Nanobody variants against a MaoC-like domain-containing protein

The target was a MaoC-like domain-containing protein from Pseudomonadota.

Target sequence: MDTRYLDDLQPGERFCTGGVTLTEAEIIDFAWRYDPQPFHLDTGAAEQSPYGGLIASGFQSLALCFRLFIQTGVLAQSSLGSPGIDELRWLAPVRPGDTLHCEVEVLETRPSSSKPDRGIARLRYAALNQRGETVMTFVIAHLLRRRMG

Starting nanobody, numbered sequentially along the chain: QVQLQESGGGLVQAGGSLRLSCTTSGFDRYVSAMSWFRQAPGEEREFVGAIFWSSGSTDYADSVKGRFTISRDNAKNTFYLQMNSLKTEDTAVYYCAKAKIVLISKKGEKYAYWGQGTQVTVSS

A model of the two together, with the target as the first chain:
């Protein structure tokens, strides 16, 4: 898949990823390592929680959504990193057996004022489940190389 | 090899309806996006609308929003453009198109694969 450089992106363009199903084992394993709250790792405690059952860590959903987009190759040779994530919202629980995919929209692009070979692309990410519900959104300002030539 | 073929064009009275089909082959439709464009005589090709196959999410040009609907049928490898409340300014050759990646853009130069087109004529 051909990489997209800064010059190849225009505001309003949208990308879509393939899907991945989250298993209970993956949810518990992530929680033990990174987010050991009872409703992410203990099914009995999760059942008694306001969630009524086990849910994935929001951080797991974030990493997974980003992984899905990276695997498309869109940024493969152009990405120079990012200073952070803006406007992260976890909108709905993600449960064992849910299948997530990611839709990504180009919000804006602008060249660097100090380095002519690169610039910023702001991308909005939305993770959707198998029912078409948006479960998480965020924005990343990506530093990208410009296409040389 | 990617192949796209439009059908369903014809002559229709203003205020009427017409349904176009785009039959597809040569790519994984489950991870695809497909777009409709149109071109009136002497004008640039313009975006009409698009759909992601996996989610069914759609985009439409302002000029057709509320009147045109895009849908898909995975069993037939086909997506559709339902055109209602047709106006004489909808007269054009209609094309279906796909980019090399799963992308929706209003810019025709982003698309690598095009059908041959089907004529829609709306009479007053």
């Amino acid at each position: 898949m051909d990489t997209r450089y800064l010059d190849d992106l225009q505001p309003g363009e949208r990308f879509c990823t393939g899907g991945v199903t989250l298993t209970e084992a993956e949810i518990i394993d992530f929680a033990w390592r990174y987010d050991p709250q009872p409703f992410h790792l203990d099914t009995g405690a999760a059942e008694q929680s306001p969630y009524g059952g086990l849910i994935a860590s929001g951080f797991q959903s974030l990493a997974l959504c980003f992984r899905l987009f990276i695997q498309t190759g869109v940024l493969a040779q152009s990405s120079l990193g990012s200073p952070g994530i803006d406007e992260l919202r976890w909108l709905a629980p993600v449960r064992p057996g849910d299948t997530l995919h990611c839709e990504v929209e180009v919000l804006e692009t602008r060249p660097s004022s100090s380095k002519p070979d690169r610039g910023i692309a702001r991308l909005r990410y939305a993770a959707l489940n198998q029912r078409g519900e948006t479960v998480m959104t965020f924005v990343i300002a990506h530093l990208l190389r410009r296409r040389m030539g | 090899q990617v192949q796209l073929q439009e059908s369903g064009g014809g002559l229709v009275q203003a205020g009427g309806s017409l349904r176009l089909s785009c039959t597809t082959s040569g790519f994984d439709r489950y991870v695809s996006a497909m777009s409709w464009f149109r071109q009136a005589p002497g004008e640039e090709r313009e975006f009409v609308g698009a759909i992601f196959w996996s989610s069914g999410s759609t985009d439409y040009a302002d000029s057709v929003k509320g009147r045109f609907t895009i849908s898909r049928d995975n069993a037939k490898n086909t997506f559709y453009l339902q055109m209602n409340s047709l106006k004489t300014e909808d007269t054009a050759v209609y094309y279906c198109a796909k980019a090399k990646i799963v992308l929706i853009s209003k810019k025709g130069e982003k698309y690598a694969y095009w059908g041959q087109g089907t004529q829609v004529t709306v009479s007053s």

All structures and effects described here came from computation, and none was measured in an experiment.

1. The first candidate carried L103S in CDR3, replacing a leucine that lay against E13 and F15 of the target. Predicted affinity fell, so the starting design remained the parent sequence, the one on which further substitutions were made. The serine variant could not be placed reliably on the target. A small polar side chain probably could not supply the nonpolar surface that leucine had offered to F15.

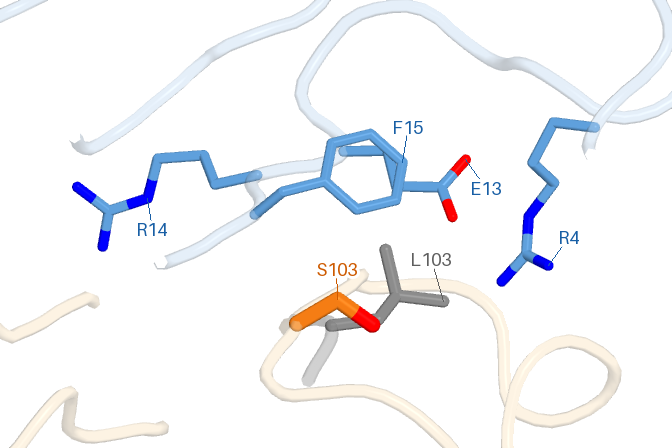
L103S is shown with target R4, E13, R14 and F15, with the old side chain in gray, the new one in orange and target residues in blue. In every panel, a dashed line is a polar contact in that particular model; the description keeps to bonds found in a majority of the models.

2. I104Y changed the next CDR3 residue, whose backbone was hydrogen-bonded to the backbone of target R14. The modelled interaction got weaker, and the substitution was dropped. No dependable binding geometry emerged. Tyrosine has the same backbone groups, but β-branched isoleucine favors an extended chain, and a large ring in its place may have disturbed the alignment that backbone pairing needs.

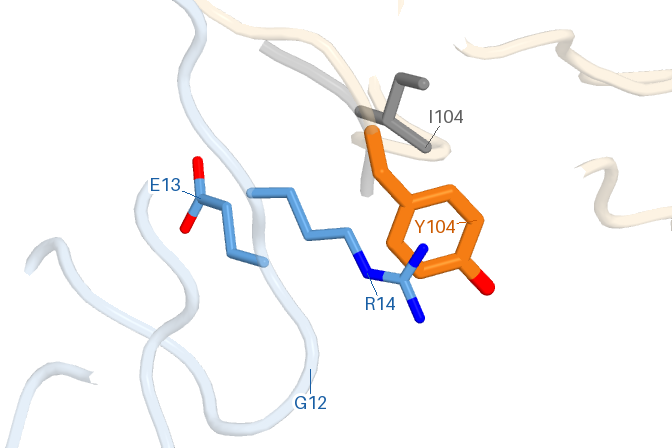
I104Y is shown with target residues G12, E13 and R14.

3. K110L replaced a CDR3 lysine that formed a salt bridge with target E13 and a hydrogen bond to the backbone of target D8. This was expected to reduce affinity, and lysine stayed. The position of the binder became uncertain. Leucine's side chain cannot form hydrogen bonds, so it probably left these polar target groups without a partner.

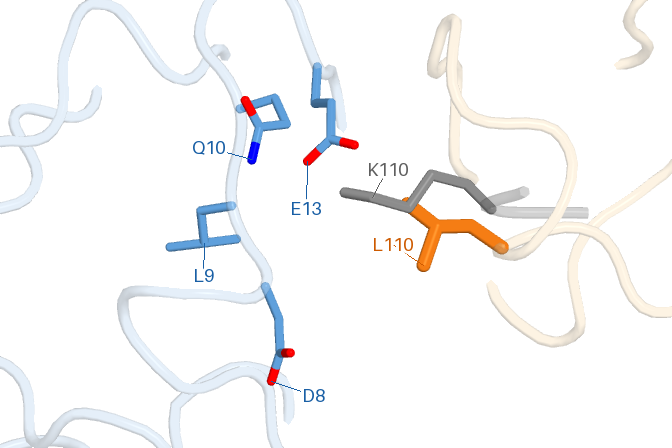
K110L appears alongside D8, L9, Q10 and E13 of the target.

4. K110S put a small polar residue in place of the same lysine, the partner of target D8 and E13. Predicted affinity fell relative to the parent sequence, which was retained. The complex was too uncertain for new contacts to be assigned. Serine can form hydrogen bonds, but it was probably too short to reach the groups that lysine had engaged.

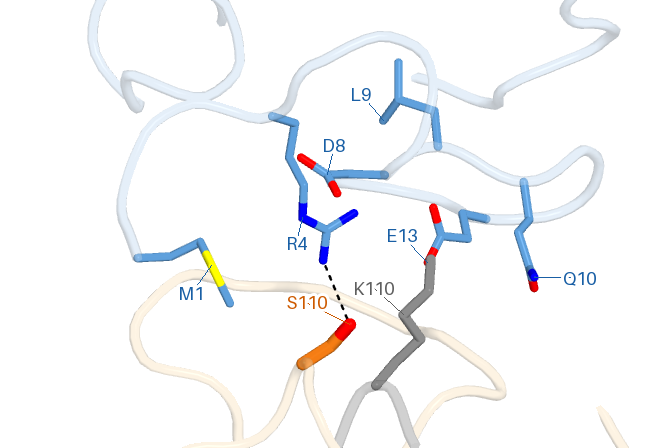
K110S is drawn with target M1, R4, D8, L9, Q10 and E13.

5. In CDR1, V31G removed a valine side chain that only grazed target G18. The modelled interaction got stronger, and V31G entered the parent sequence. Glycine made no persistent contact with the target, so the contacts did not explain the gain. One possibility is that its greater backbone freedom let the loop settle more comfortably.

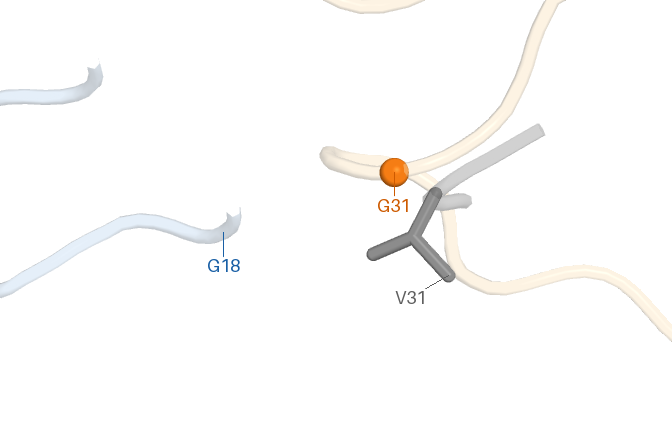
V31G is shown with target G18.

6. K107R exchanged one positive residue for another at a CDR3 position that rested against target Q10. Predicted affinity rose, and the substitution was carried forward with V31G. Arginine still lay against Q10, while binder K110 gained a hydrogen bond to that same glutamine. The benefit may therefore have been indirect, arising from a small rearrangement of neighboring polar groups.

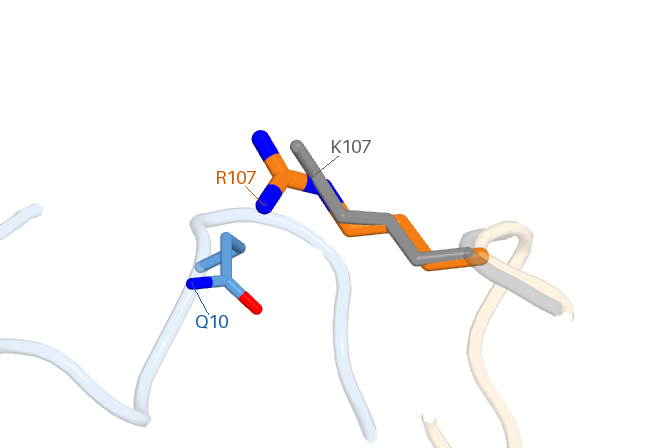
K107R is shown with target Q10.

7. L103Y introduced an aromatic ring where leucine, in the current parent sequence, touched target F15. The modelled interaction got much weaker, and leucine was kept. No trustworthy arrangement of the complex was found. Aromatic rings often pack well together, but a longer, more rigid side chain ending in a hydroxyl probably did not fit the space beside F15.

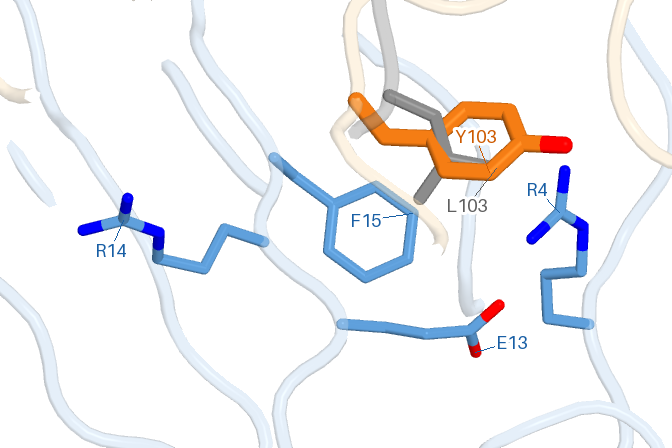
L103Y appears with target residues R4, E13, R14 and F15.

8. In CDR2, S57N altered a serine that was hydrogen-bonded to target R14. The substitution was expected to reduce affinity and was not kept. Asparagine bonded to target E103 instead. The exchange was apparently an unequal one, perhaps because E103 already had a partner in binder S55, while the serine had helped to hold R14 in place.

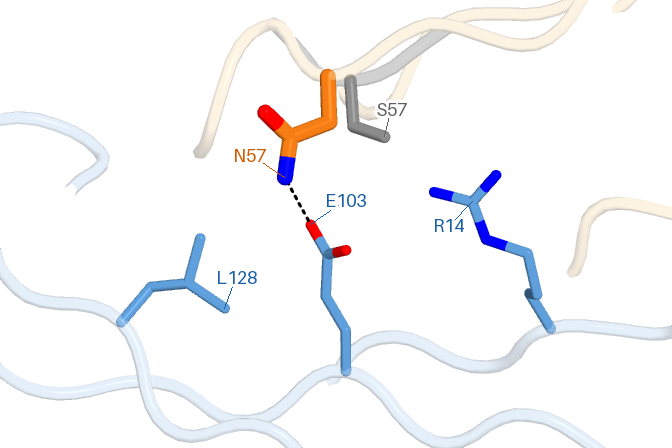
S57N is drawn with R14, E103 and L128 of the target.

9. S57R placed a long, charged side chain at the same site, again replacing the serine bonded to target R14. Predicted affinity fell sharply, leaving the parent sequence unchanged. This candidate had no well-defined placement on the target. Crowding, together with repulsion between the new arginine and R14, was a plausible cause.

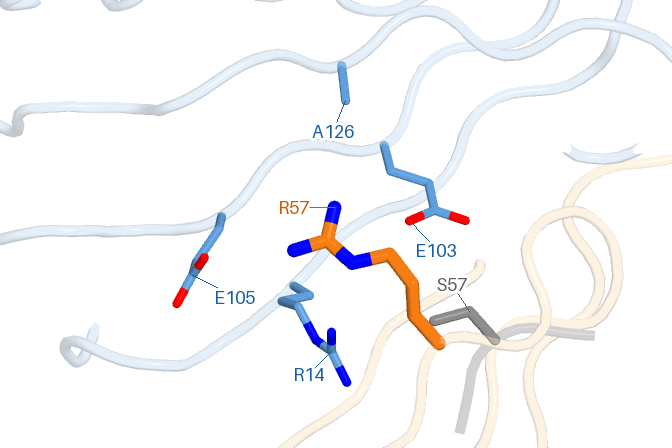
S57R is drawn with target R14, E103, E105 and A126.

10. R107F swapped the CDR3 arginine lying against target Q10 for an uncharged aromatic residue. Predicted affinity was essentially unchanged, and the parent sequence kept arginine. Phenylalanine also rested on Q10, although binder K110 lost its hydrogen bond to that residue. Neither this bond nor a positive charge at position 107 therefore seemed essential. Arginine and phenylalanine both end in a broad, flat group, which may have been what suited the site.

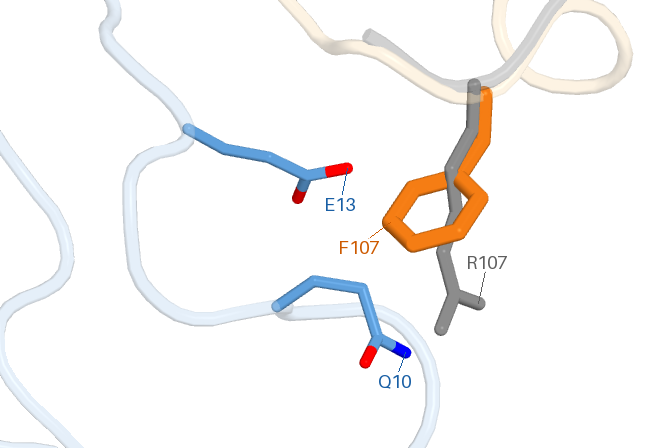
R107F is shown with target Q10 and E13.

11. F52R replaced a CDR2 phenylalanine that nestled against target R14, F15, C16 and E103. The modelled interaction became far weaker, and the candidate was set aside. Its binding geometry could not be established. Arginine might in principle have paired with E103, but it probably lost the ring's close packing across these strand residues while bringing a positive charge near R14.

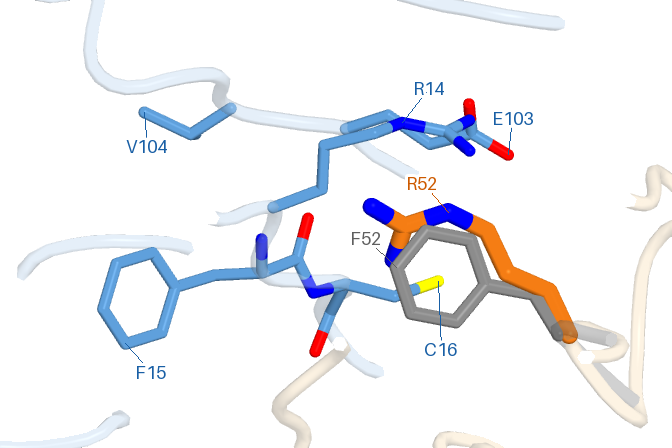
F52R is overlaid on the pose of the parent sequence, with target R14, F15, C16, E103 and V104.

12. L103Q exchanged the leucine beside target F15 for a polar residue of roughly similar size. This was expected to reduce affinity greatly, so leucine again stayed. The prediction gave no reliable view of the new contacts. Taken with the serine and tyrosine variants, the result suggested that binder position 103 needed both nonpolar character and a shape close to that of leucine.

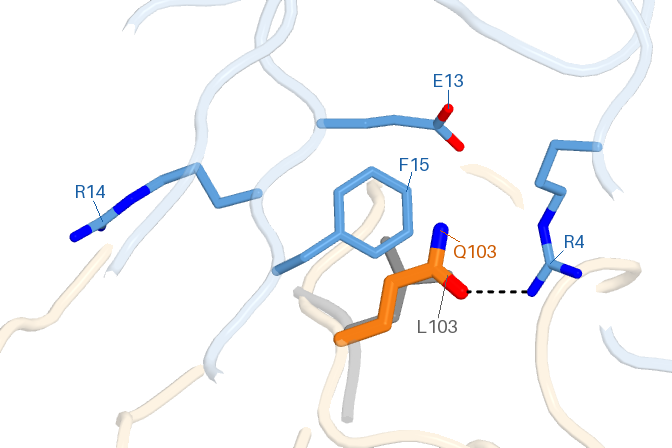
L103Q appears alongside target R4, E13, R14 and F15.

13. V102L lengthened a CDR3 residue that both touched target C16 and shared a backbone hydrogen bond with it. Predicted affinity fell steeply, and the substitution was discarded. The binder could no longer be positioned with confidence. Backbone pairing holds two chains close together, and the larger side chain may have forced them apart.

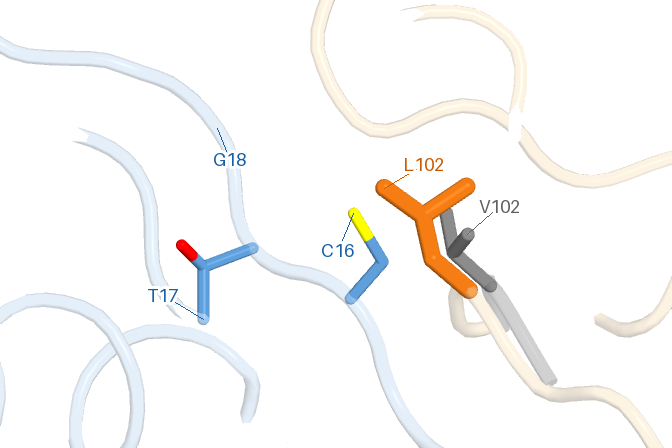
V102L is shown with target C16, T17 and G18.

14. I101G removed a CDR3 side chain that leaned on target F15. The modelled interaction was much weaker than that of the parent sequence, which was retained. Glycine had no lasting contact with the target, although binder L103 picked up contact with target E13. That addition apparently could not make up for the lost hydrophobic packing against F15.

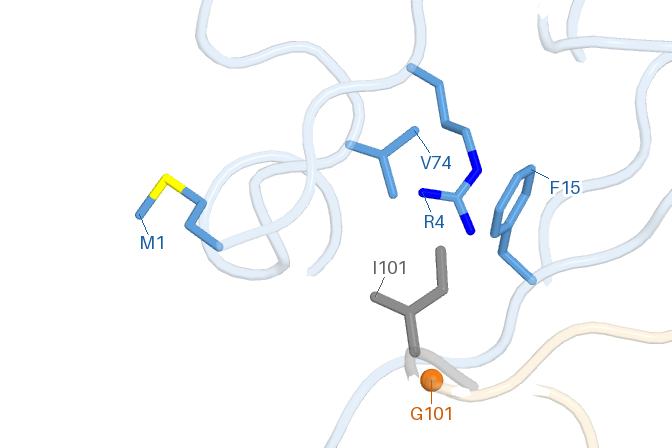
I101G is drawn with M1, R4, F15 and V74 of the target.

15. I101V shortened the same isoleucine, next to target F15, by a single carbon. Predicted affinity fell, though less than with glycine, and isoleucine was kept. Valine still touched F15, but the salt bridge between binder D59 and target R14 disappeared. The shorter side chain may have filled the space less well and shifted the binder enough to affect CDR2.

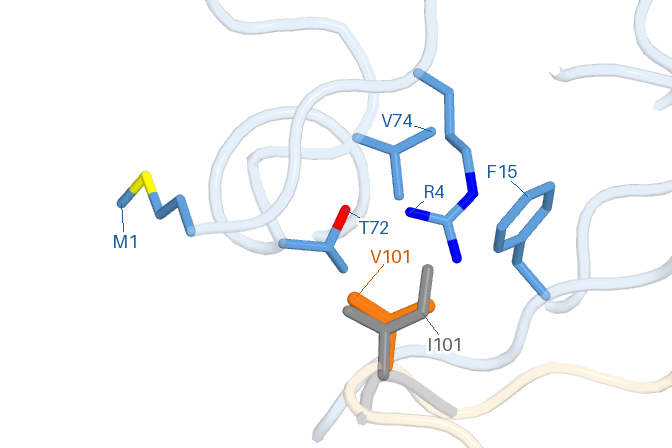
I101V is drawn with target M1, R4, F15, T72 and V74.

16. K110Q put a neutral amide in place of the lysine that formed a salt bridge with target E13 and hydrogen bonds with target Q10 and the D8 backbone. The modelled interaction stayed about as strong, and lysine remained in the parent sequence. Glutamine kept the bond to the D8 backbone, formed hydrogen bonds with target R4 and E13, and lay against E13. Meanwhile, binder R107 took over the salt bridge to E13 and bonded to Q10 and the D8 backbone. Set beside leucine and serine, glutamine suggested that reach and hydrogen bonding mattered more here than charge, at least with R107 available to compensate.

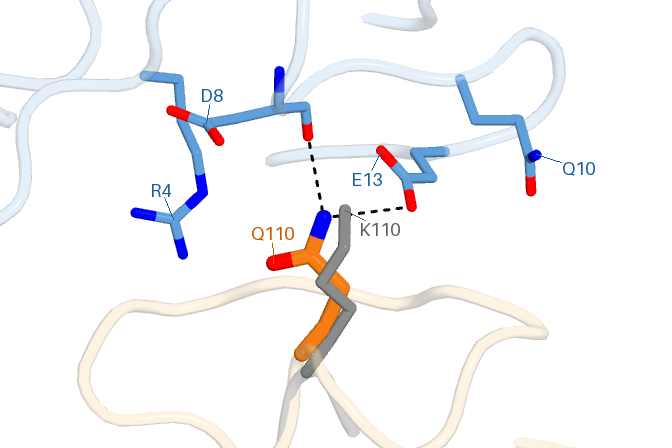
K110Q appears with target residues R4, D8, Q10 and E13.

17. V102G removed the side chain of the valine that touched target C16 and paired with its backbone. Predicted affinity rose sharply, and the substitution was adopted. Glycine gave up the packing but kept the backbone hydrogen bond, and binder Y30 in CDR1 gained contacts with target G18, G19 and T99. Valine had probably acted as a spacer that held CDR1 away from the target, an interpretation that also fit the large predicted loss with leucine.

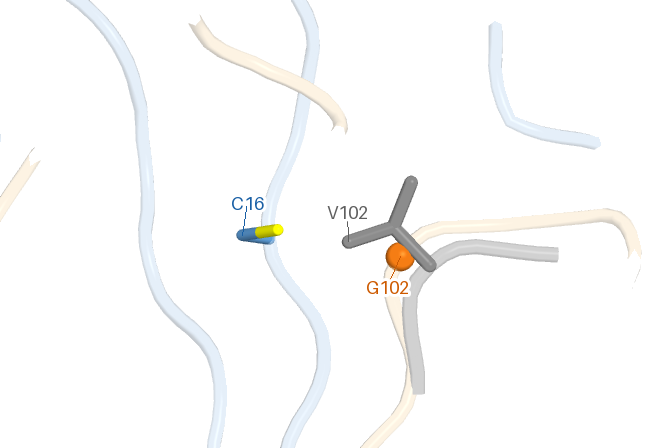
V102G is shown with target C16.

The best design overall was V31G/V102G/K107R. Its interface was modelled with confidence, and its predicted affinity was far above that of the starting nanobody.

Final sequence: QVQLQESGGGLVQAGGSLRLSCTTSGFDRYGSAMSWFRQAPGEEREFVGAIFWSSGSTDYADSVKGRFTISRDNAKNTFYLQMNSLKTEDTAVYYCAKAKIGLISKRGEKYAYWGQGTQVTVSS

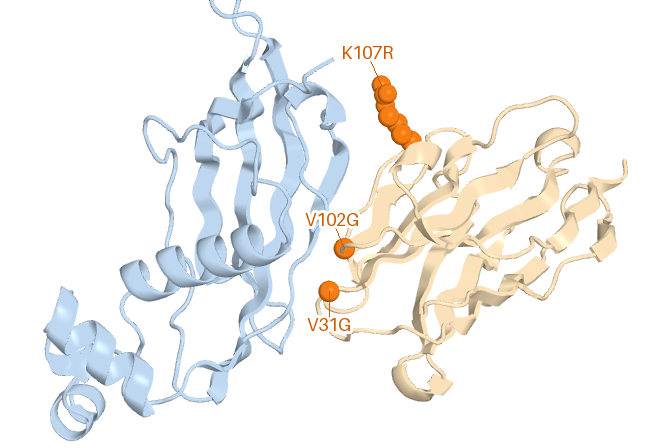
The whole final complex is shown with the target in pale blue, the binder in pale orange and the side chains that differ from the start as orange spheres.

Against this target, the predictions favored a CDR3 that paired closely with a target strand, through backbone hydrogen bonds from binder position 102 to target C16 and from binder position 104 to target R14. Glycine was preferred at 102, where it appeared to let binder Y30 settle against target G18, G19, T99 and H101. Isoleucine was preferred to tyrosine at 104, and glycine to valine at binder position 31. Target F15 was best served by the aliphatic side chains of binder I101 and L103.

Around this core, the favored binder kept the ring of F52 against target R14, F15, C16 and E103, with a small S57 and an acidic D59 engaging R14. Binder S55 and S105 bonded to target E103 and E13, respectively, but were never varied. Near target D8, Q10 and E13, the predictions allowed more choice: arginine or phenylalanine at binder position 107, and a long hydrogen-bond donor, lysine or glutamine, at 110. The binder changes they disfavored were added bulk at 57, 102 or 104, arginine at 52 or 57, a smaller residue at 101, a polar residue or tyrosine at 103, and a short or nonpolar side chain at 110.